Client: The target is a bacterial DUF507 domain-containing protein: MRLNSGQIEDIANRVVRGLAKRGFFDVENADETEALLRQVIAEELRVEDRLNDEVRELMREHMDRIRRADVEYHEMFKVIKARLATEREIIL

The starting nanobody is: QLQLVESGGGLVQAGGSMRLSCAASRNVIFFLVGWHRQAPGKQRELVAKILGGSISYADSVKGRFTISRDNTKNTVYLQMNSLKVEDTAVYYCAAWDFVKMKDYWGQGTQVTVSS

Predicted structure:
């Protein structure tokens, strides 16, 4: 699932402005908080994409042995991804 | 490090049933776990394997053997029904970690099917 930079910017702005209107923080903190939130959202989206790429690379690197295991590619991908996410405490 | 210990083997009459257990020292949910067997003078052969939701069997045991897993006990089972003399072998549990590319093997349990 993909969000572009404009969508990320809009989400961050709306969340921060909503919280400010409800009295959770002032205008000075809102700009800094918005910038941080944009960065966090963008990084979280890149983390899963990088994980997917890493799983594909690992499978390609060991393709001959993986093919001998005679397990469907998507099942192998899913298990490897889940294992790596668990080991790295990545929430998917 | 992963340790695998097989149990449940022994002597059984043809047509009988037996369940083998493979106790793992830790969770093997992310491993390809398989049962292999080796009869005297023959090469070791894969009997059944499980990875995630994927299960498969050797043709010689389809419909007679069932592999299953209990993740709360870190144990993989092989239920063997309608046993034949040709099923006589040492049965090994093996786990393959294809992230680290490392295999782990148990010491085996003897299954003897008498006529």
């Amino acid at each position: 699932m993909r969000l572009n930079s404009g969508q990320i910017e809009d989400i961050a702005n709306r969340v921060v402005r909503g919280l400010a209107k409800r009295g959770f923080f002032d205008v000075e903190n809102a700009d800094e908080t918005e910038a941080l939130l944009r960065q966090v959202i963008a990084e979280e989206l890149r983390v899963e994409d990088r994980l997917n790429d890493e799983v594909r690379e690992l499978m390609r690197e060991h393709m001959d042995r993986i093919r001998r295991a005679d397990v469907e590619y998507h099942e192998m991908f899913k298990v490897i991804k889940a294992r790596l996410a668990t080991e790295r405490e990545i929430i998917l | 490090q992963l340790q695998l210990v097989e149990s449940g083997g022994g002597l059984v009459q043809a047509g009988g049933s037996m369940r083998l257990s493979c106790a793992a020292s830790r969770n093997v949910i992310f491993f390809l776990v398989g049962w292999h067997r080796q009869a005297p003078g023959k090469q070791r052969e894969l009997v059944a394997k499980i990875l995630g939701g994927s299960i498969s069997y050797a043709d010689s045991v389809k419909g007679r053997f069932t592999i299953s897993r209990d993740n709360t006990k870190n144990t993989v089972y092989l239920q063997m029904n309608s046993l034949k003399v040709e099923d006589t072998a040492v049965y090994y549990c093996a786990a393959w970690d294809f992230v680290k590319m490392k295999d782990y093997w148990g010491q085996g349990t003897q299954v003897t099917v008498s006529s």

Consultant: All structures here are models, and every effect on binding is an estimate drawn from them, with no experimental test.

Client: Numbering each chain sequentially, what comes of changing the binder's L to Y at position 32 in CDR1 and D to Q at position 103 in CDR3?

Consultant: The pair is predicted to destabilize the complex, so the starting sequence remains the working design. There, L32 rests against target V71 and D103 forms a salt bridge with target R65. Tyrosine adds bulk and glutamine removes a charge, but the variant cannot be placed reliably on the target, so the cause is unclear.

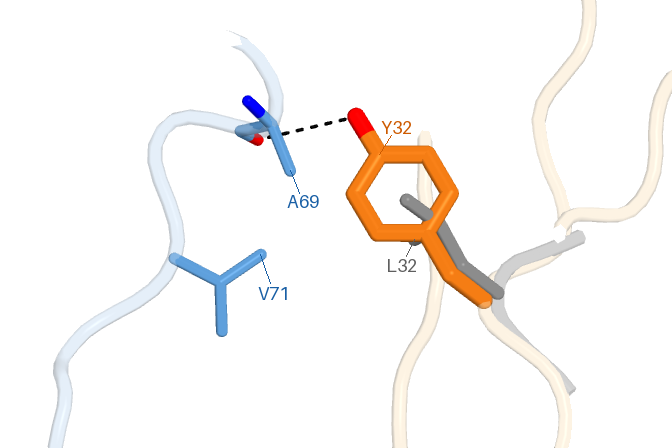
L to Y at position 32 near target A69 and V71, with the old side chain gray, the new one orange and target residues blue. These views use one predicted model apiece and draw its polar contacts as dashes; the text follows the consensus of the predictions, so the two can differ.

Client: What about F to L at position 98, in CDR3?

Consultant: Predicted affinity rises, and L98 joins the working design. Both side chains lie against the hydrophobic target residues M76 and I80, while binder M101 loses its contact with target R65. A smaller, flexible leucine may fit this helical surface more easily than a rigid ring, though the contacts alone do not explain the gain.

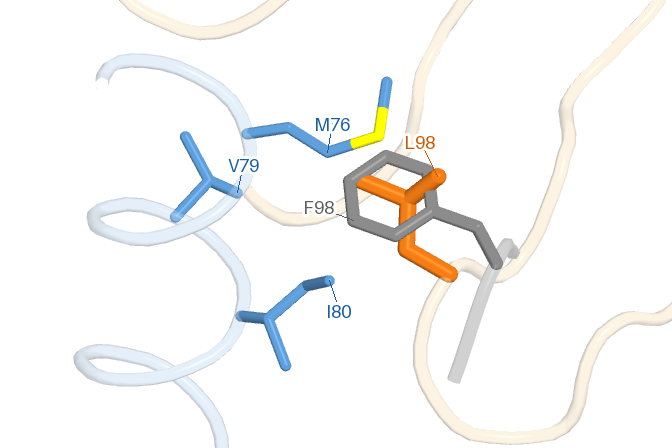
F to L at position 98, with target M76, V79 and I80.

Client: And D to E at position 97 with D to Y at position 103, both in CDR3?

Consultant: Predicted affinity falls, and neither is kept. D97 forms a salt bridge with target R83, which the longer E97 only grazes despite carrying the same charge. Y103 gives up the bridge to target R65 and finds no lasting partner. These losses probably outweigh gains elsewhere, including a backbone hydrogen bond from binder M101 to target R65.

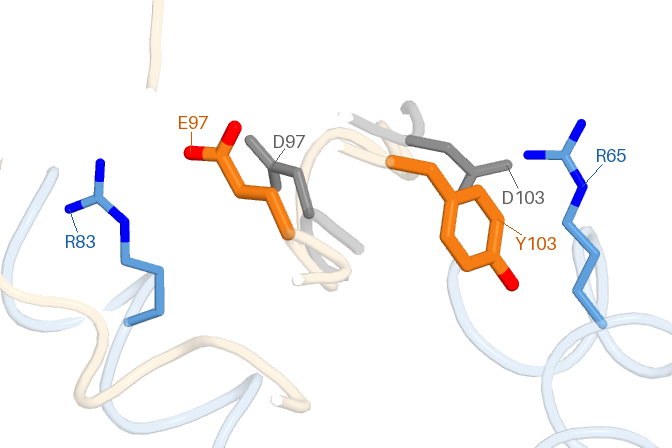
D to E at position 97 and D to Y at position 103, with target R65 and R83.

Client: How does D to L at position 97 fare?

Consultant: It is predicted to destabilize the complex greatly, so D97 stays. Leucine cannot form the salt bridge and hardly meets target R83, and a new contact between binder V99 and target I80 does not compensate. As a single substitution, it suggests that pairing a negative charge with this arginine matters.

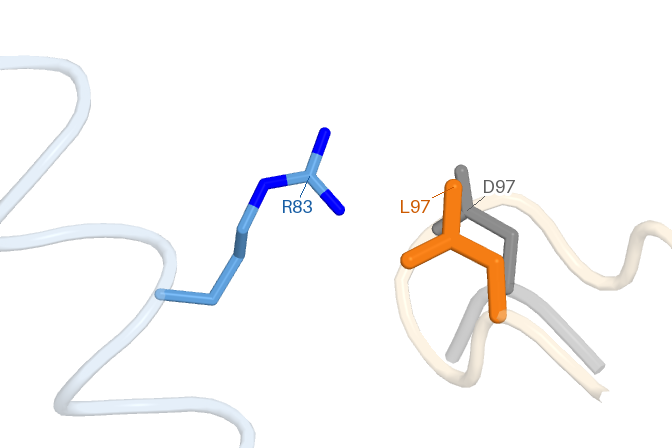
D to L at position 97, beside target R83.

Client: What happens with F to D at position 31 in CDR1 and W to L at position 96 in CDR3?

Consultant: Together they are predicted to stabilize the complex, and both enter the working design. Where F31 only brushes target R83, D31 forms a salt bridge. L96 keeps tryptophan's contact with target R65 but loses target I66. Elsewhere, binder L32 settles against target A69 and V71, binder K49 gains a salt bridge with target D70, and binder K100 no longer holds its positive charge near target R83. Better charge matching is a plausible reason, but neither substitution can be credited alone.

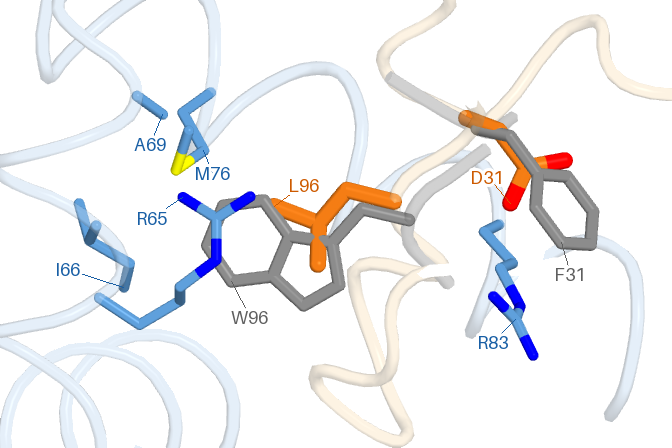
F to D at position 31 and W to L at position 96, with target R65, I66, A69, M76 and R83.

Client: Does G to E at position 53, in CDR2, change anything?

Consultant: Predicted affinity holds about level, and G53 is retained. Either residue hydrogen-bonds to target E75 through its backbone, which may be why adding this side chain matters little.

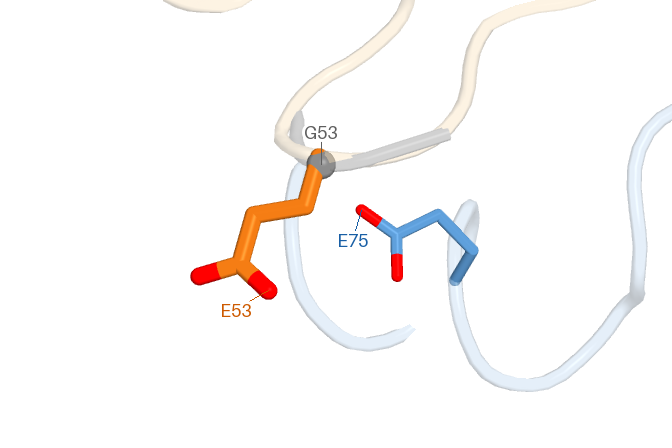
G to E at position 53, beside target E75.

Client: What of S to G at position 54 in CDR2, with L to V at position 96?

Consultant: This variant is predicted to destabilize the complex and is set aside. S54 lies against target E75 and L96 against target R65, whereas their shorter replacements scarcely reach those partners. Binder D31 also loses its bridge to target R83, and binder L32 its contact with target A69. Shortening may loosen the wider interface, though each substitution's share is unknown.

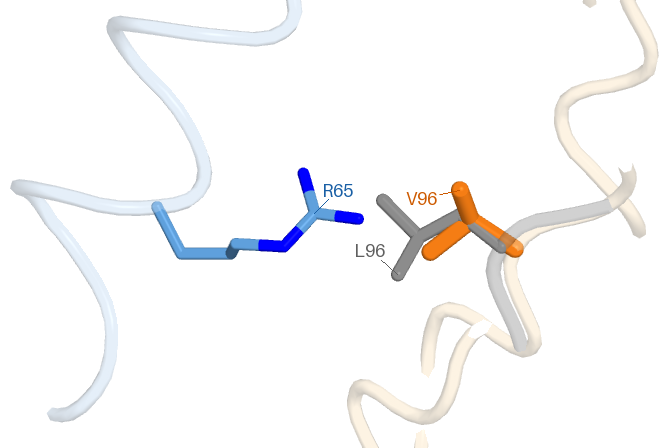
L to V at position 96, beside target R65.

Client: And I to Q at position 29, in CDR1?

Consultant: There is essentially no change in predicted affinity, so I29 stays. Neither side chain makes a persistent contact with the target, which fits the indifference to a polar replacement.

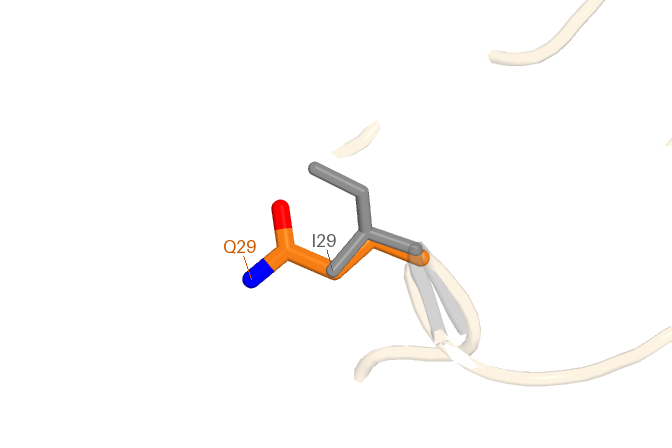
I to Q at position 29, with no target residue near enough to show.

Client: How about L to D at position 51 in CDR2, together with L to D at position 96?

Consultant: Predicted affinity falls sharply, and both leucines remain. L51 covers a hydrophobic patch formed by target V71, M76 and V79, while L96 leans on target R65. The variant has no dependable binding arrangement, so its contacts are unknown. Burying a charge in that patch would probably be costly, but position 96 may contribute too.

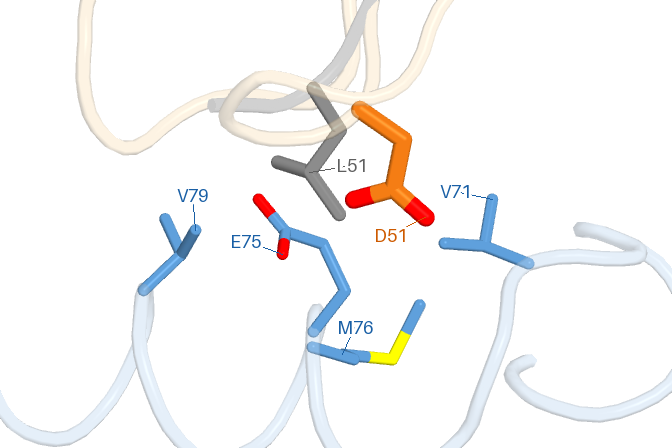
L to D at position 51, overlaid on the working design's pose, with target V71, E75, M76 and V79.

Client: What follows from F to Y at position 30 in CDR1 and S to A at position 54?

Consultant: The complex is predicted to be about as stable as before, and neither is adopted. Y30 keeps phenylalanine's contacts with target V79, A82, R83 and T86 and adds a hydrogen bond to T86. A54, like serine, sits against target E75. The new bond may simply replace one to water, bringing little net benefit.

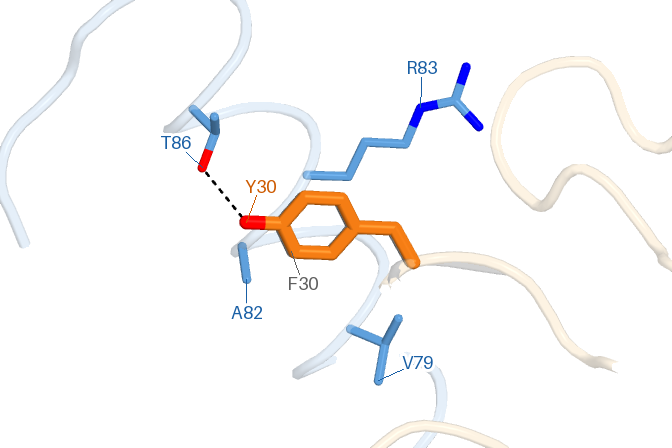
F to Y at position 30, with target V79, A82, R83 and T86.

Client: And G to A at position 52, in CDR2?

Consultant: Predicted affinity hardly moves, and the working design keeps G52. Both residues only skim target E75 and V79. Binder G53 loses its backbone hydrogen bond to target E75, suggesting that this bond is dispensable.

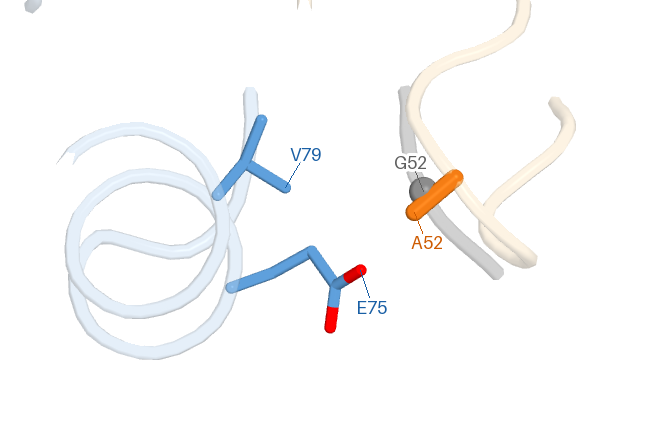
G to A at position 52, near target E75 and V79.

Client: What do L to N at position 51 and G to Y at position 53 do?

Consultant: They are predicted to destabilize the complex severely, and both are dropped. Beforehand, L51 contacts target V71, M76 and V79, and the G53 backbone bonds to target E75. Afterward, the binder's placement is too uncertain to describe. Polar asparagine may suit the patch poorly, and tyrosine may crowd or reshape the loop.

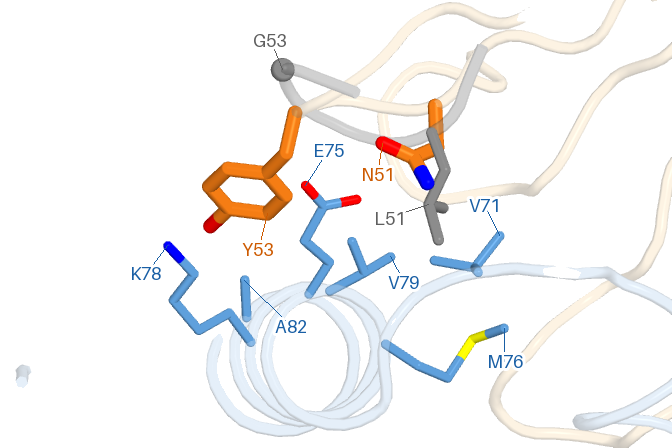
L to N at position 51 and G to Y at position 53, with target V71, E75, M76, K78, V79 and A82.

Client: Within CDR1, what about F to A at position 30 with L to W at position 32?

Consultant: Predicted affinity falls steeply, leaving the working design as it is. F30 spans target V79, A82, R83 and T86, but A30 holds only R83, through packing and a backbone hydrogen bond. W32 keeps leucine's contact with target A69 and bonds to its backbone, yet loses target V71. Binder K49 also loses its hydrogen bonds to the backbone of target A69 and D70. Both the missing ring and crowding by tryptophan could be responsible.

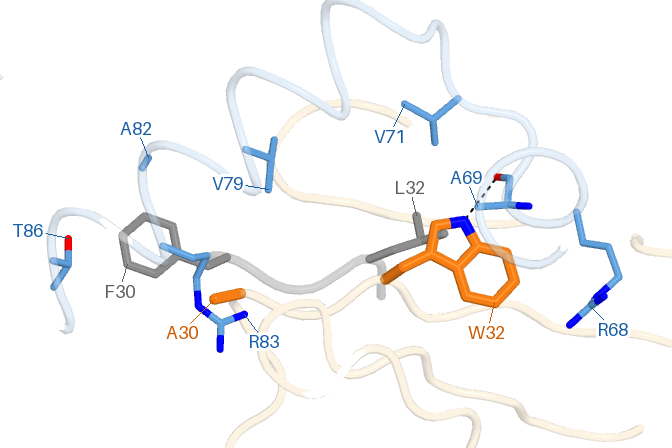
F to A at position 30 and L to W at position 32, with target R68, A69, V71, V79, A82, R83 and T86.

Client: How does V to Y at position 99, in CDR3, compare?

Consultant: It is predicted to destabilize the complex, so V99 stays. Tyrosine touches target R83 and L84 just as valine does, and binder M101 gains contact with target R65, but binder D31 loses its salt bridge to target R83. The larger ring may disturb that arginine's position.

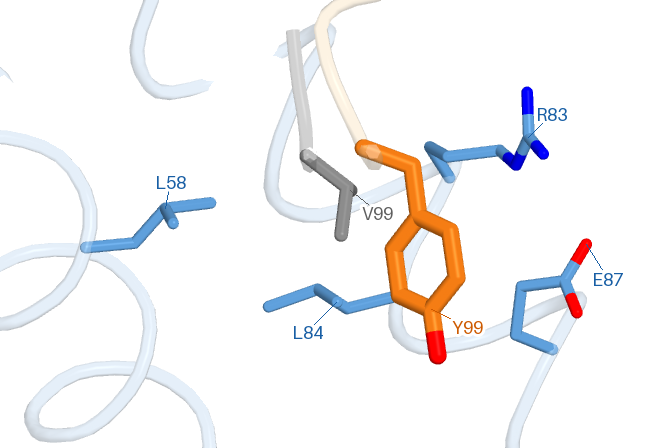
V to Y at position 99, with target L58, R83, L84 and E87.

Client: And L to I at position 51 with L to H at position 98?

Consultant: A large fall in predicted affinity rules out the pair. L51 meets target V71, M76 and V79, and L98 in the working design meets target M76, V79 and I80. The variant yields no trustworthy arrangement for comparison. A polar histidine on this hydrophobic surface is a reasonable suspect, though isoleucine's different branching cannot be excluded.

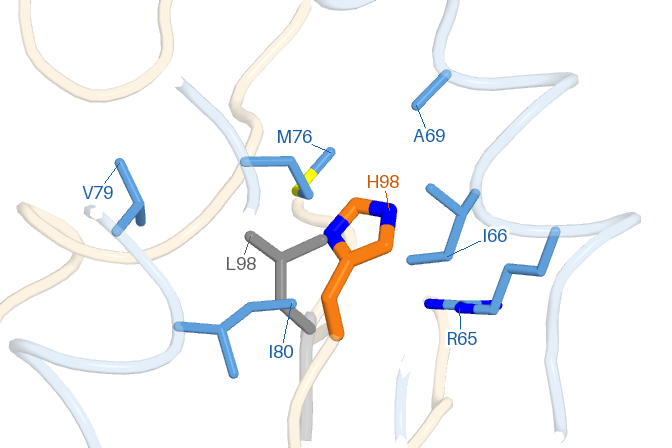
L to H at position 98, with target R65, I66, A69, M76, V79 and I80.

Client: What is the result of L to W at position 51 with V to Y at position 99?

Consultant: The combination is predicted to destabilize the complex strongly and is not carried forward. L51 sits on target V71, M76 and V79, and V99 on target R83 and L84, but their replacements cannot be located with confidence. Since Y99 alone does less harm, tryptophan probably adds to the damage, perhaps through its bulk.

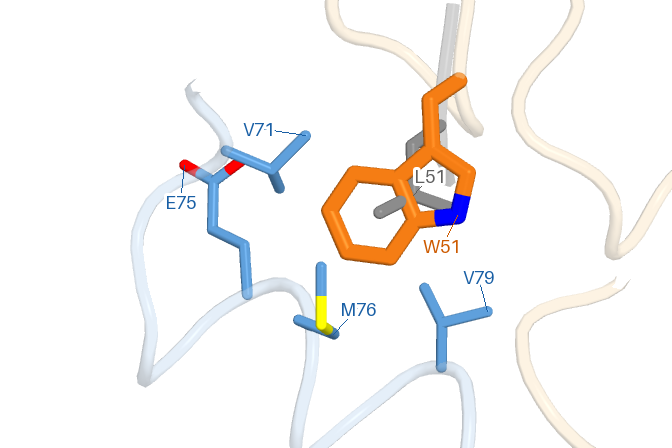
L to W at position 51, with target V71, E75, M76 and V79.

Client: What about L to Y at position 32 by itself?

Consultant: Predicted affinity falls a long way, and L32 is retained. Tyrosine preserves leucine's contacts with target A69 and V71 and even adds a hydrogen bond to the backbone of A69, so the contacts do not account for the loss. The ring may strain the fit against this part of the target.

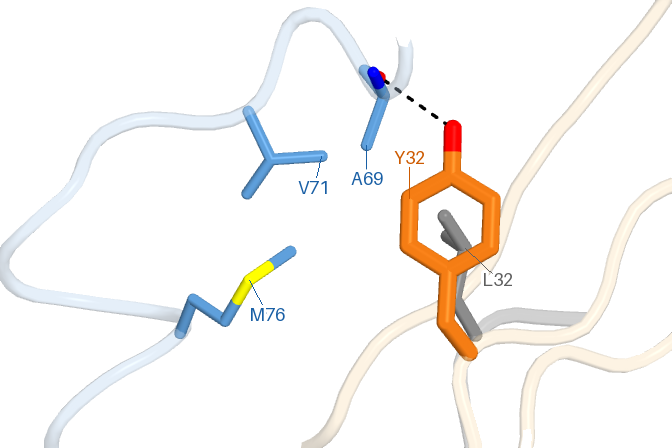
L to Y at position 32, with target A69, V71 and M76.

Client: And L to V at position 51?

Consultant: Predicted affinity is roughly unchanged, so L51 stays. Valine still reaches target V71 and V79 but not M76, and binder L32 loses contact with target V71. A smaller aliphatic side chain apparently covers enough of the patch.

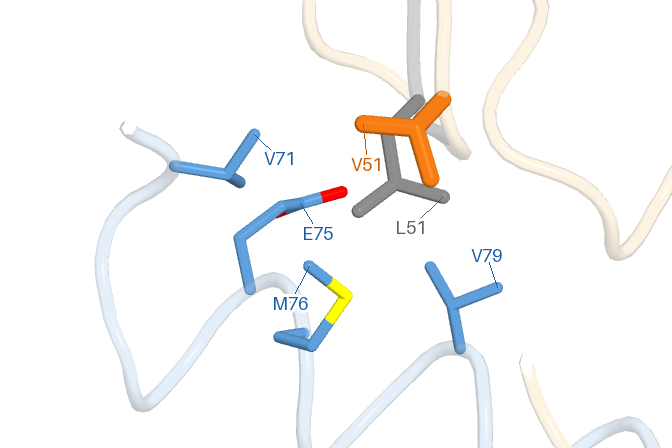
L to V at position 51, with target V71, E75, M76 and V79.

Client: Which design comes out best overall?

Consultant: The one carrying F to D at position 31, W to L at position 96 and F to L at position 98. Its predicted affinity is far above that of the starting nanobody, although confidence in the modeled interface is only moderate.

Its sequence is: QLQLVESGGGLVQAGGSMRLSCAASRNVIFDLVGWHRQAPGKQRELVAKILGGSISYADSVKGRFTISRDNTKNTVYLQMNSLKVEDTAVYYCAALDLVKMKDYWGQGTQVTVSS

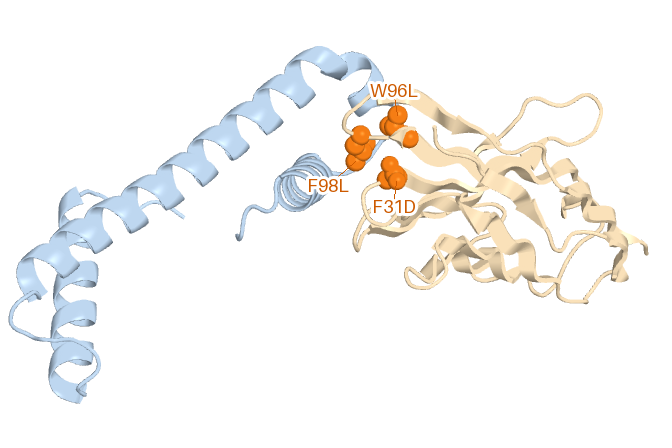
The whole final complex, with the target pale blue, the binder pale orange and side chains that differ from the start as orange spheres.

Client: What does this target want from a binder?

Consultant: The predictions favor moderately sized aliphatic side chains over target V71, M76, V79 and I80. On the binder, that means leucine at 32 and 98, and leucine or valine at 51. They also favor an aromatic ring at binder position 30, lying along the target helix from V79 to T86, and valine over tyrosine at 99.

Around this hydrophobic center, the preferred models match charges: binder D31 and D97 with target R83, binder D103 with target R65, and binder K49 with target D70. Of these, only D97 is supported by a single substitution at its own position. Binder L96 also rests on target R65, while binder positions 29, 52 and 53 tolerate the single substitutions tried.

The predictions argue against removing the charge at binder position 97 or placing tyrosine at 32 or 99. Paired substitutions also caution, less directly, against polar or bulky residues at 51, histidine at 98 and alanine at 30. An added hydrogen bond does not by itself promise higher predicted affinity, and fit and charge appear to count for more.